Side-chain changes in a nanobody against a Rhodobacterales cAMP-binding protein

The starting design was a 126-residue nanobody (VHH) that lay with all three CDR loops against a cAMP-binding protein from Rhodobacterales, possibly a single domain of it. All structures and outcomes here were computed, and none was checked by experiment.

Target sequence: MLITFSAGDFVYKAQDKPDGAFLIHTGVVEVLSNTGFLLGTLNKGEIFGEIGELLSERRSVSARAKTNCTLMHIEAITLEKKLDECDAALKGILRSLALRLQSADRNYEELWNELQIYKSIKPND

Starting nanobody: QVQLVESGGGLVQAGGSLRLSCAASGRTDSTFDYGWFRQAPGKEREIVGAIEDRFGFPYYADSVRGRVTISRDYAQNTVYLQMNSLKPEDTAVYYCAAQGYSNDKSPLTEAGYDYWGQGTQVTVSS

A model of the two together, with the target as the first chain:
Amino acid sequence: MLITFSAGDFVYKAQDKPDGAFLIHTGVVEVLSNTGFLLGTLNKGEIFGEIGELLSERRSVSARAKTNCTLMHIEAITLEKKLDECDAALKGILRSLALRLQSADRNYEELWNELQIYKSIKPND
Amino acid sequence: QVQLVESGGGLVQAGGSLRLSCAASGRTDSTFDYGWFRQAPGKEREIVGAIEDRFGFPYYADSVRGRVTISRDYAQNTVYLQMNSLKPEDTAVYYCAAQGYSNDKSPLTEAGYDYWGQGTQVTVSS
Repeated sequence: MLITFSAGDFVYKAQDKPDGAFLIHTGVVEVLSNTGFLLGTLNKGEIFGEIGELLSERRSVSARAKTNCTLMHIEAITLEKKLDECDAALKGILRSLALRLQSADRNYEELWNELQIYKSIKPND
Repeated sequence: QVQLVESGGGLVQAGGSLRLSCAASGRTDSTFDYGWFRQAPGKEREIVGAIEDRFGFPYYADSVRGRVTISRDYAQNTVYLQMNSLKPEDTAVYYCAAQGYSNDKSPLTEAGYDYWGQGTQVTVSS
């Protein structure tokens, strides 16, 4: 199903119960940490929101439309069927990569926070 | 430089089923969506549904939801439109279309598609 979002709308927020994934047809989506830190952006052809389904966890990040977006909603049951058809070793590799991405996101935010503390001690122009 | 050839149209009785095929050739590695459109006599061409090519996820217009299925055969580079429970109102010329990656227009509209087939006639008799 294709769904439209206006710029500024949240597709979902961190800690939401996952309800499938999304594929970007048009527009730009922002990925935000649970504190609102911008982790990155996603564009046409990218899938997001799959990690909660893959790890059986609540959303670890928020997704917000940066521009007006047209997204394909991939239902949880559809995604579950594809994952169930996946080889067990491959599924394990995908879960390992998902965990590493979450760790990388936390490390990125932590480093940025440390930099902001340093800059607040010595303000620049 | 994507070429699209539809086939499988014809005459079918109301309540029947029909499968249309769209054979794609040329530079299909840069295609984002394949869409199915239809145009009834005296009406504007409208989307029936589409399938995103990389992952194979389909989507459908509300007017046909539950009655049609779009699928993709990567080995034969073909997109199918399976239509069930056909009604006389489904009588139309059916077109296959393809959206390139650089086209940022809505995949729900004709403007979102860069390449078009010649169409195949479906006639549903009462």

Numbering runs sequentially along each chain and follows no antibody scheme. In CDR1, F32 rested on the target's H25, K44 and G45, while D33 hydrogen-bonded to H25. From CDR2, E52 and F55 met target L23, with F55 also reaching target I47. Y59 lay on target M72, and F57 stretched from the M72 and I74 strand to helix residues T78 and K82. In CDR3, N103 made a backbone hydrogen bond to target K44, P107 sat on target L2 and H25, and L108 also touched L2. Every change below was made in the nanobody.

Round 1. CDR3 took N to S at position 103 and L to T at position 108. N103 had its backbone bond to target K44, and L108 leaned on target L2. The pair came out ahead in the prediction and became the current lead. S103 kept the bond, while T108 only grazed L2. These contacts did not explain the gain, and neither change could be credited alone.

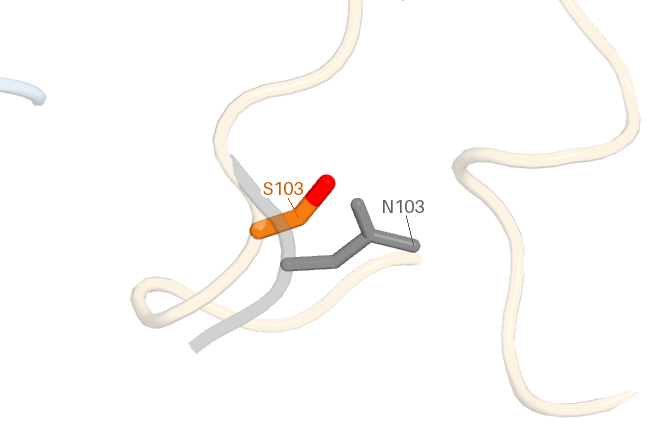
N to S at position 103, with no target residue near enough to draw; close-ups show old side chains in gray, new ones in orange and target residues in blue. The close-ups each come from a single predicted structure, whose polar contacts are dashed; the text counts only contacts that most of the models share.

Round 2. The change was P to L at position 107, where the proline lay against target L2 and H25. Predicted affinity fell sharply, and the lead stayed. The variant had no reliable placement on the target. Proline restricts the backbone, so losing it may have loosened CDR3 in this particular sequence.

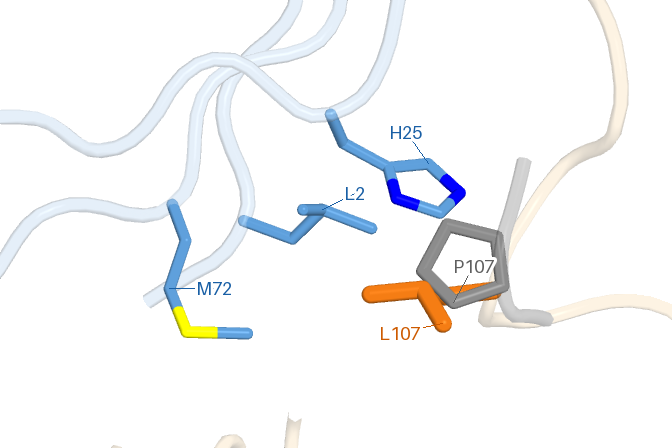
P to L at position 107, with target L2, H25 and M72.

Round 3. This round combined P to Y at position 58, K to N at position 105 and P to H at position 107. P58 and K105 had only brushed target M72 and T26, respectively, while P107 covered L2 and H25. The set was predicted to destabilize the complex severely and was dropped. No trustworthy pose emerged. Removing two prolines could have altered both loops, and histidine may have been too polar beside L2.

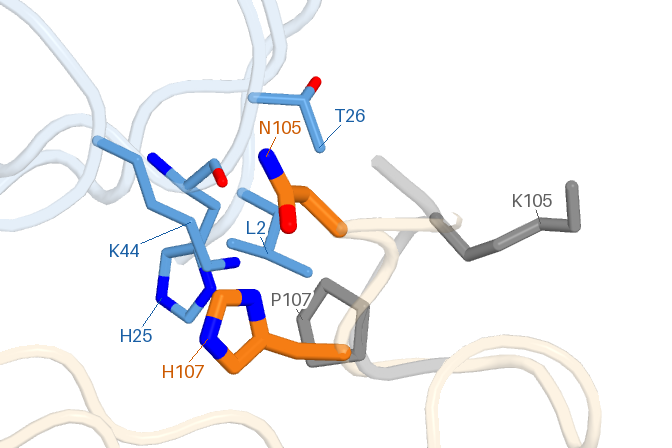
K to N at position 105 and P to H at position 107, overlaid on the earlier pose, with target L2, H25, T26 and K44.

Round 4. R to K at position 54 in CDR2 came with G to E at position 100 in CDR3. The old residues made only glancing contact, R54 with target G45 and G100 with target K44. The variant finished far behind in the prediction, with no dependable pose, and was discarded. Such light contacts explained little, though CDR3 may have needed glycine's small size or backbone freedom.

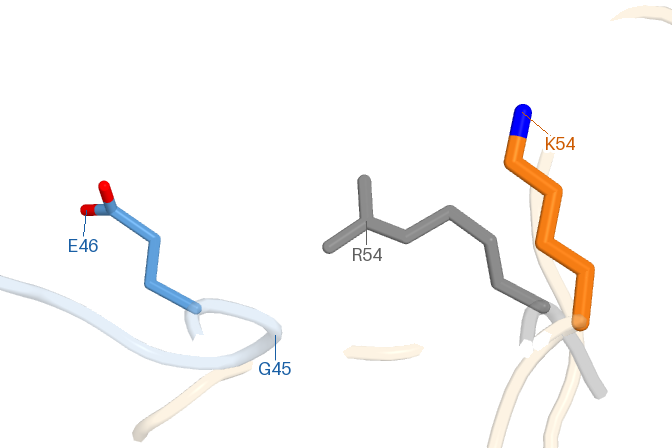
R to K at position 54, overlaid on the earlier pose, with target G45 and E46.

Round 5. The changes were D to F at position 33, Y to K at position 59 and P to L at position 107. In the lead, D33 hydrogen-bonded to target H25, Y59 rested on target L2, and P107 touched both. Predicted affinity rose, and all three were carried forward. F33 now packed against target H25 and M72. K59 ran along target M1, M72 and H73 and hydrogen-bonded to the H73 backbone, while L107 kept proline's partners. Elsewhere, F32 gained target L23, F57 traded M72 for target I47 and L79, and Q99 lost a hydrogen bond to target K44. An aromatic ring plausibly suited the histidine and methionine surface, and lysine offered a long nonpolar stem with a hydrogen-bonding tip. No single change could claim the gain, but the contrast with round 2 suggested that leucine at 107 depended on one or both of its companions.

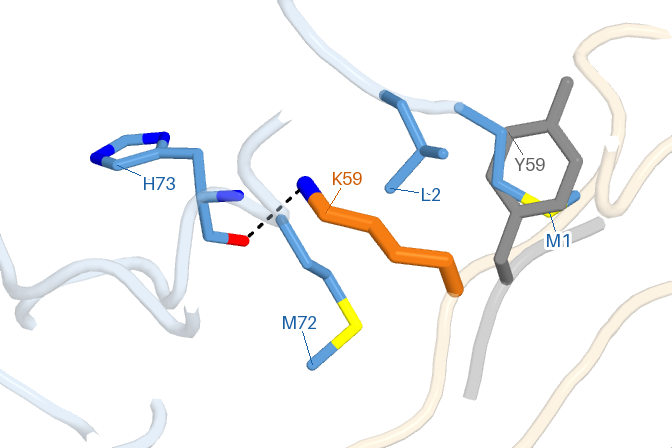
Y to K at position 59, with target M1, L2, M72 and H73.

Round 6. Next came A to S at position 50, F to Y at position 57 and T to D at position 108. A50 skimmed target M1, T108 packed on it, and F57 sat among target I47, I74, T78, L79 and K82. The trio fell far behind in the prediction and was not kept. It could not be placed with confidence. Each change added polarity beside largely nonpolar surface, a possible shared cause.

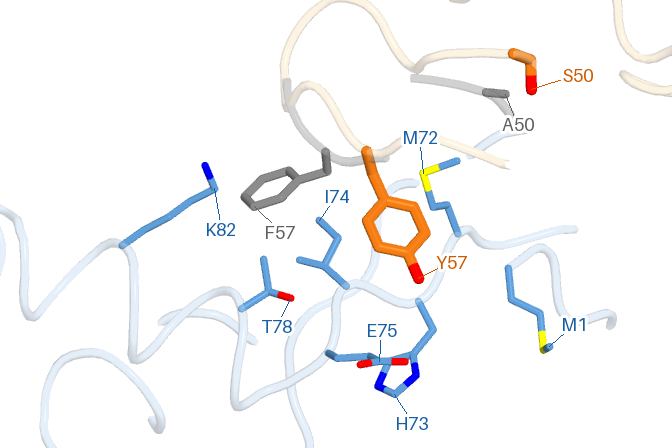
F to Y at position 57 and A to S at position 50, with target M1, M72, H73, I74, T78 and K82.

Round 7. L to Q at position 107 replaced a CDR3 side chain lying on target L2 and H25. Predicted affinity dropped steeply, so leucine stayed. No convincing pose was found. Glutamine is close to leucine in size but polar, which suggested that this spot wanted a nonpolar group, consistent with the histidine variant in round 3.

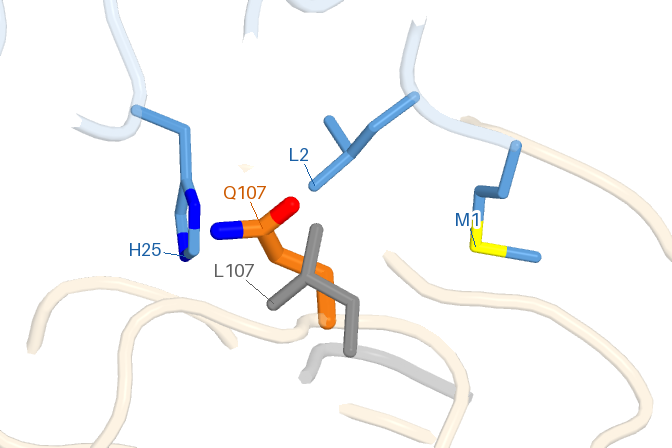
L to Q at position 107, overlaid on the earlier pose, with target M1, L2 and H25.

Round 8. S to N at position 103 restored the starting residue, where serine had a backbone bond to target K44. This was predicted to stabilize the complex, and it became the current lead. N103 made the same bond, and L107 additionally reached target M1. Asparagine may have helped indirectly by shaping the loop. Serine might therefore have been a passenger in round 1, although the surrounding sequence had since changed.

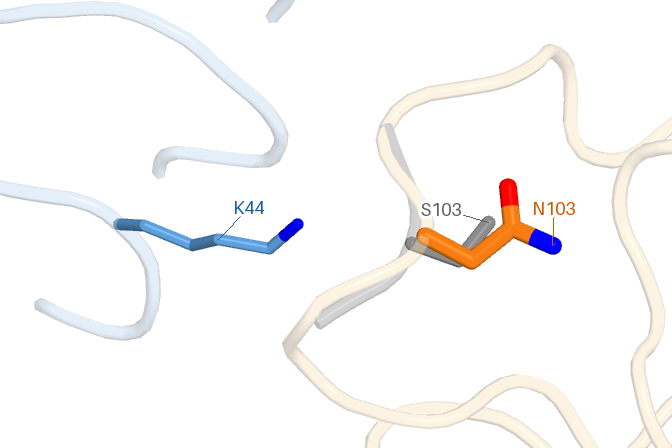
S to N at position 103, with target K44.

Round 9. This variant carried F to I at position 55, G to W at position 56 and Y to V at position 101. F55 covered target L23 and I47, G56 barely met target K82, and Y101 both packed on target K44 and made a backbone bond to it. A large fall in predicted affinity left the lead unchanged. The pose was too uncertain to read. Two lost aromatic rings, or a bulky tryptophan in place of glycine, could have been responsible.

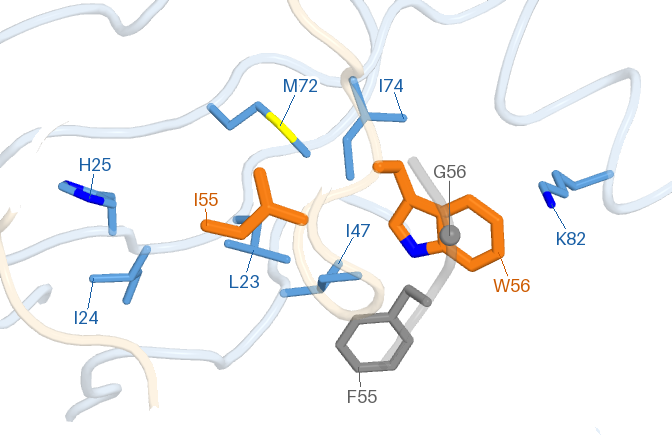
F to I at position 55 and G to W at position 56, overlaid on the earlier pose, with target L23, I47, I74 and K82.

Round 10. G to M at position 56 and F to M at position 57 were joined by D to S at position 104. G56 grazed target K82, and F57 lay against target I47, M72, I74, T78, L79 and K82. D104 touched target T26 and formed a salt bridge with K44. The prediction put this variant far behind, without a credible pose, and it was set aside. Serine could not supply the charge, and flexible methionine may have filled the ring's site poorly, but these effects were not separable.

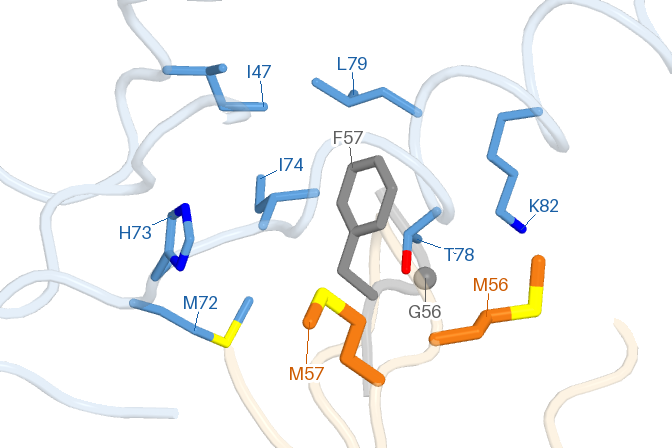
F to M at position 57 and G to M at position 56, with target I47, M72, I74, T78, L79 and K82.

Round 11. The sole change was F to Q at position 55, whose ring lay over target L23 and I47. It was predicted to destabilize the complex greatly, and F55 was retained. No reliable pose resulted. A polar amide was probably a poor cover for two aliphatic side chains.

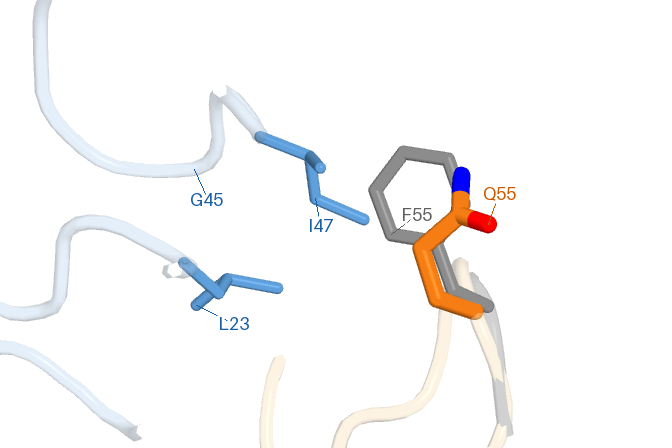
F to Q at position 55, overlaid on the earlier pose, with target L23, G45 and I47.

Round 12. CDR2 received A to T at position 50, F to Q at position 57 and K to M at position 59. A50 brushed target M1, F57 filled its site between the strands and helix, and K59 touched target M1 and M72 while bonding to the H73 backbone. The variant came out behind in the prediction and was not adopted. Q57 packed on target I74 and hydrogen-bonded to T78 and the backbones of H73 and E75. M59 lay on M1 and L2 without lysine's bond, and T50 had no steady contact. E52 gained target M72 and R54 gained backbone bonds with G45 and K82, but L107 and T108 left M1. The added hydrogen bonds apparently did not repay the lost packing.

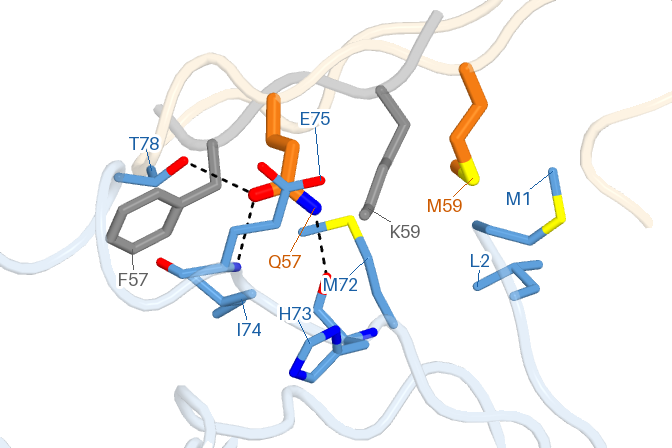
F to Q at position 57 and K to M at position 59, with target M1, L2, M72, H73, I74, E75 and T78.

Round 13. In CDR1, F to L at position 33 altered the residue spanning target H25 and M72. Predicted affinity fell a long way, so the lead stood. L33 scarcely reached H25, while F57 lost target I47 and L107 lost H25. Being nonpolar was seemingly not enough, and the ring's reach and flat face probably helped seat the other loops too.

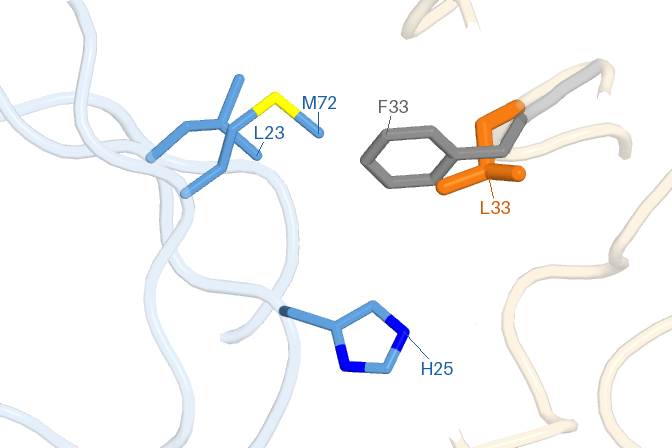
F to L at position 33, with target L23, H25 and M72.

Round 14. N to D at position 103 put a charge on a residue with a backbone bond to target K44. It was predicted to destabilize the complex, and asparagine stayed. D103 kept the bond and K105 gained a backbone bond to target H25, but L107 came off H25. Since asparagine, serine and aspartate could all bond to K44, their differences more likely lay in how CDR3 settled.

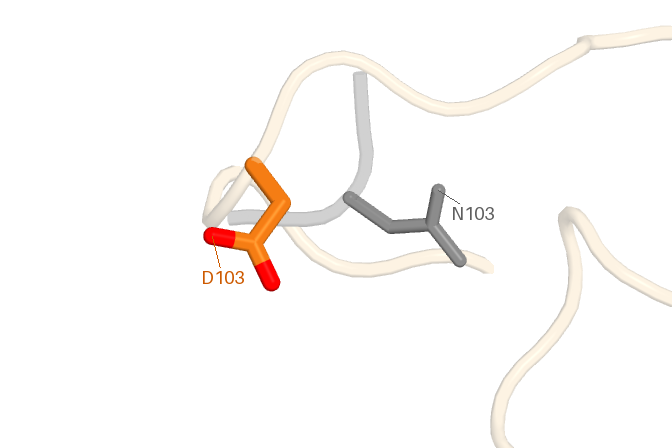
N to D at position 103, with no target residue near enough to draw.

Round 15. CDR3 took Y to H at position 101, N to S at position 103 and T to Q at position 108. Y101 and N103 both had backbone bonds to target K44, Y101 also packed on it, and T108 touched target M1. The combination landed far behind in the prediction and was dropped. H101 had no stable contact, S103's backbone bond moved to target H25, and Q108 still lay on M1. The weakened hold on K44 was a likely cause, though no change was isolated.

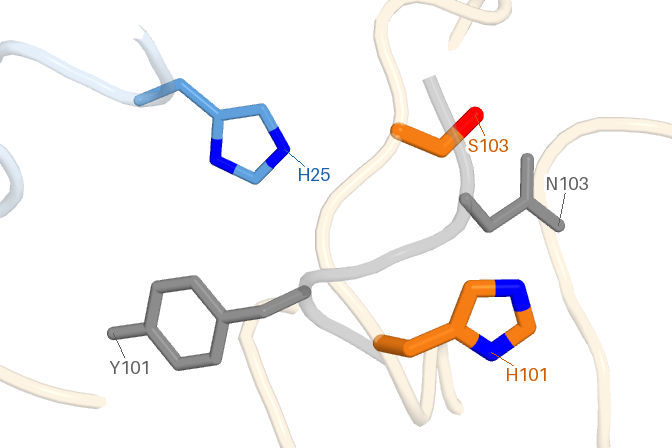
N to S at position 103 and Y to H at position 101, with the old binder overlaid on the new pose and target H25 drawn.

The best design overall was the lead from round 8, which came out far ahead of the start in the prediction and had a confidently modelled interface. It differed by D to F at position 33, Y to K at position 59, P to L at position 107 and L to T at position 108.

Final nanobody: QVQLVESGGGLVQAGGSLRLSCAASGRTDSTFFYGWFRQAPGKEREIVGAIEDRFGFPKYADSVRGRVTISRDYAQNTVYLQMNSLKPEDTAVYYCAAQGYSNDKSLTTEAGYDYWGQGTQVTVSS

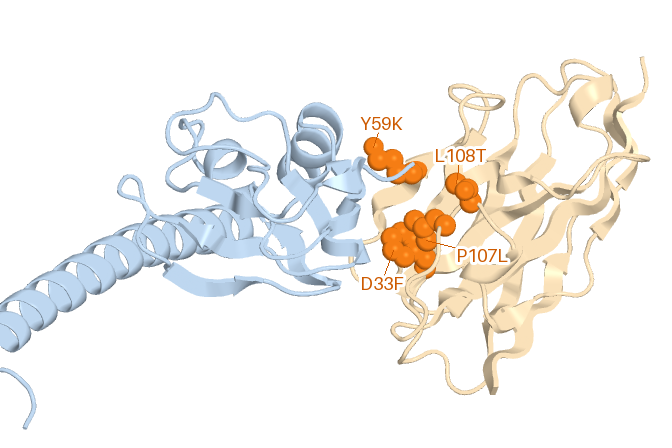
The whole final complex, with the target pale blue, the nanobody pale orange and side chains that differ from the start as orange spheres.

For this target, the predictions favored a broad nonpolar core. The nanobody's F32 and F33 covered the area around target H25, F55 covered target L23 and I47, and F57 bridged the strands and the helix. Single changes supported phenylalanine at 33 and 55, whereas 57 was only varied alongside other positions. Near the target's N-terminus, the favored arrangement had leucine at 107, with F33 and K59 present, and T108 and the nanobody's framework I47 on target M1.

The favored polar contacts were K59 to the target's H73 backbone, Q99 to target H25, and a cluster on target K44 made of backbone bonds from Y101 and N103 and a salt bridge from D104. The predictions argued against polar residues at 55 and 107, shrinking F33 to leucine, and serine or aspartate at 103 in the final sequence. More tentatively, they discouraged trading F57's packing for hydrogen bonds or replacing the glycines at 56 and 100.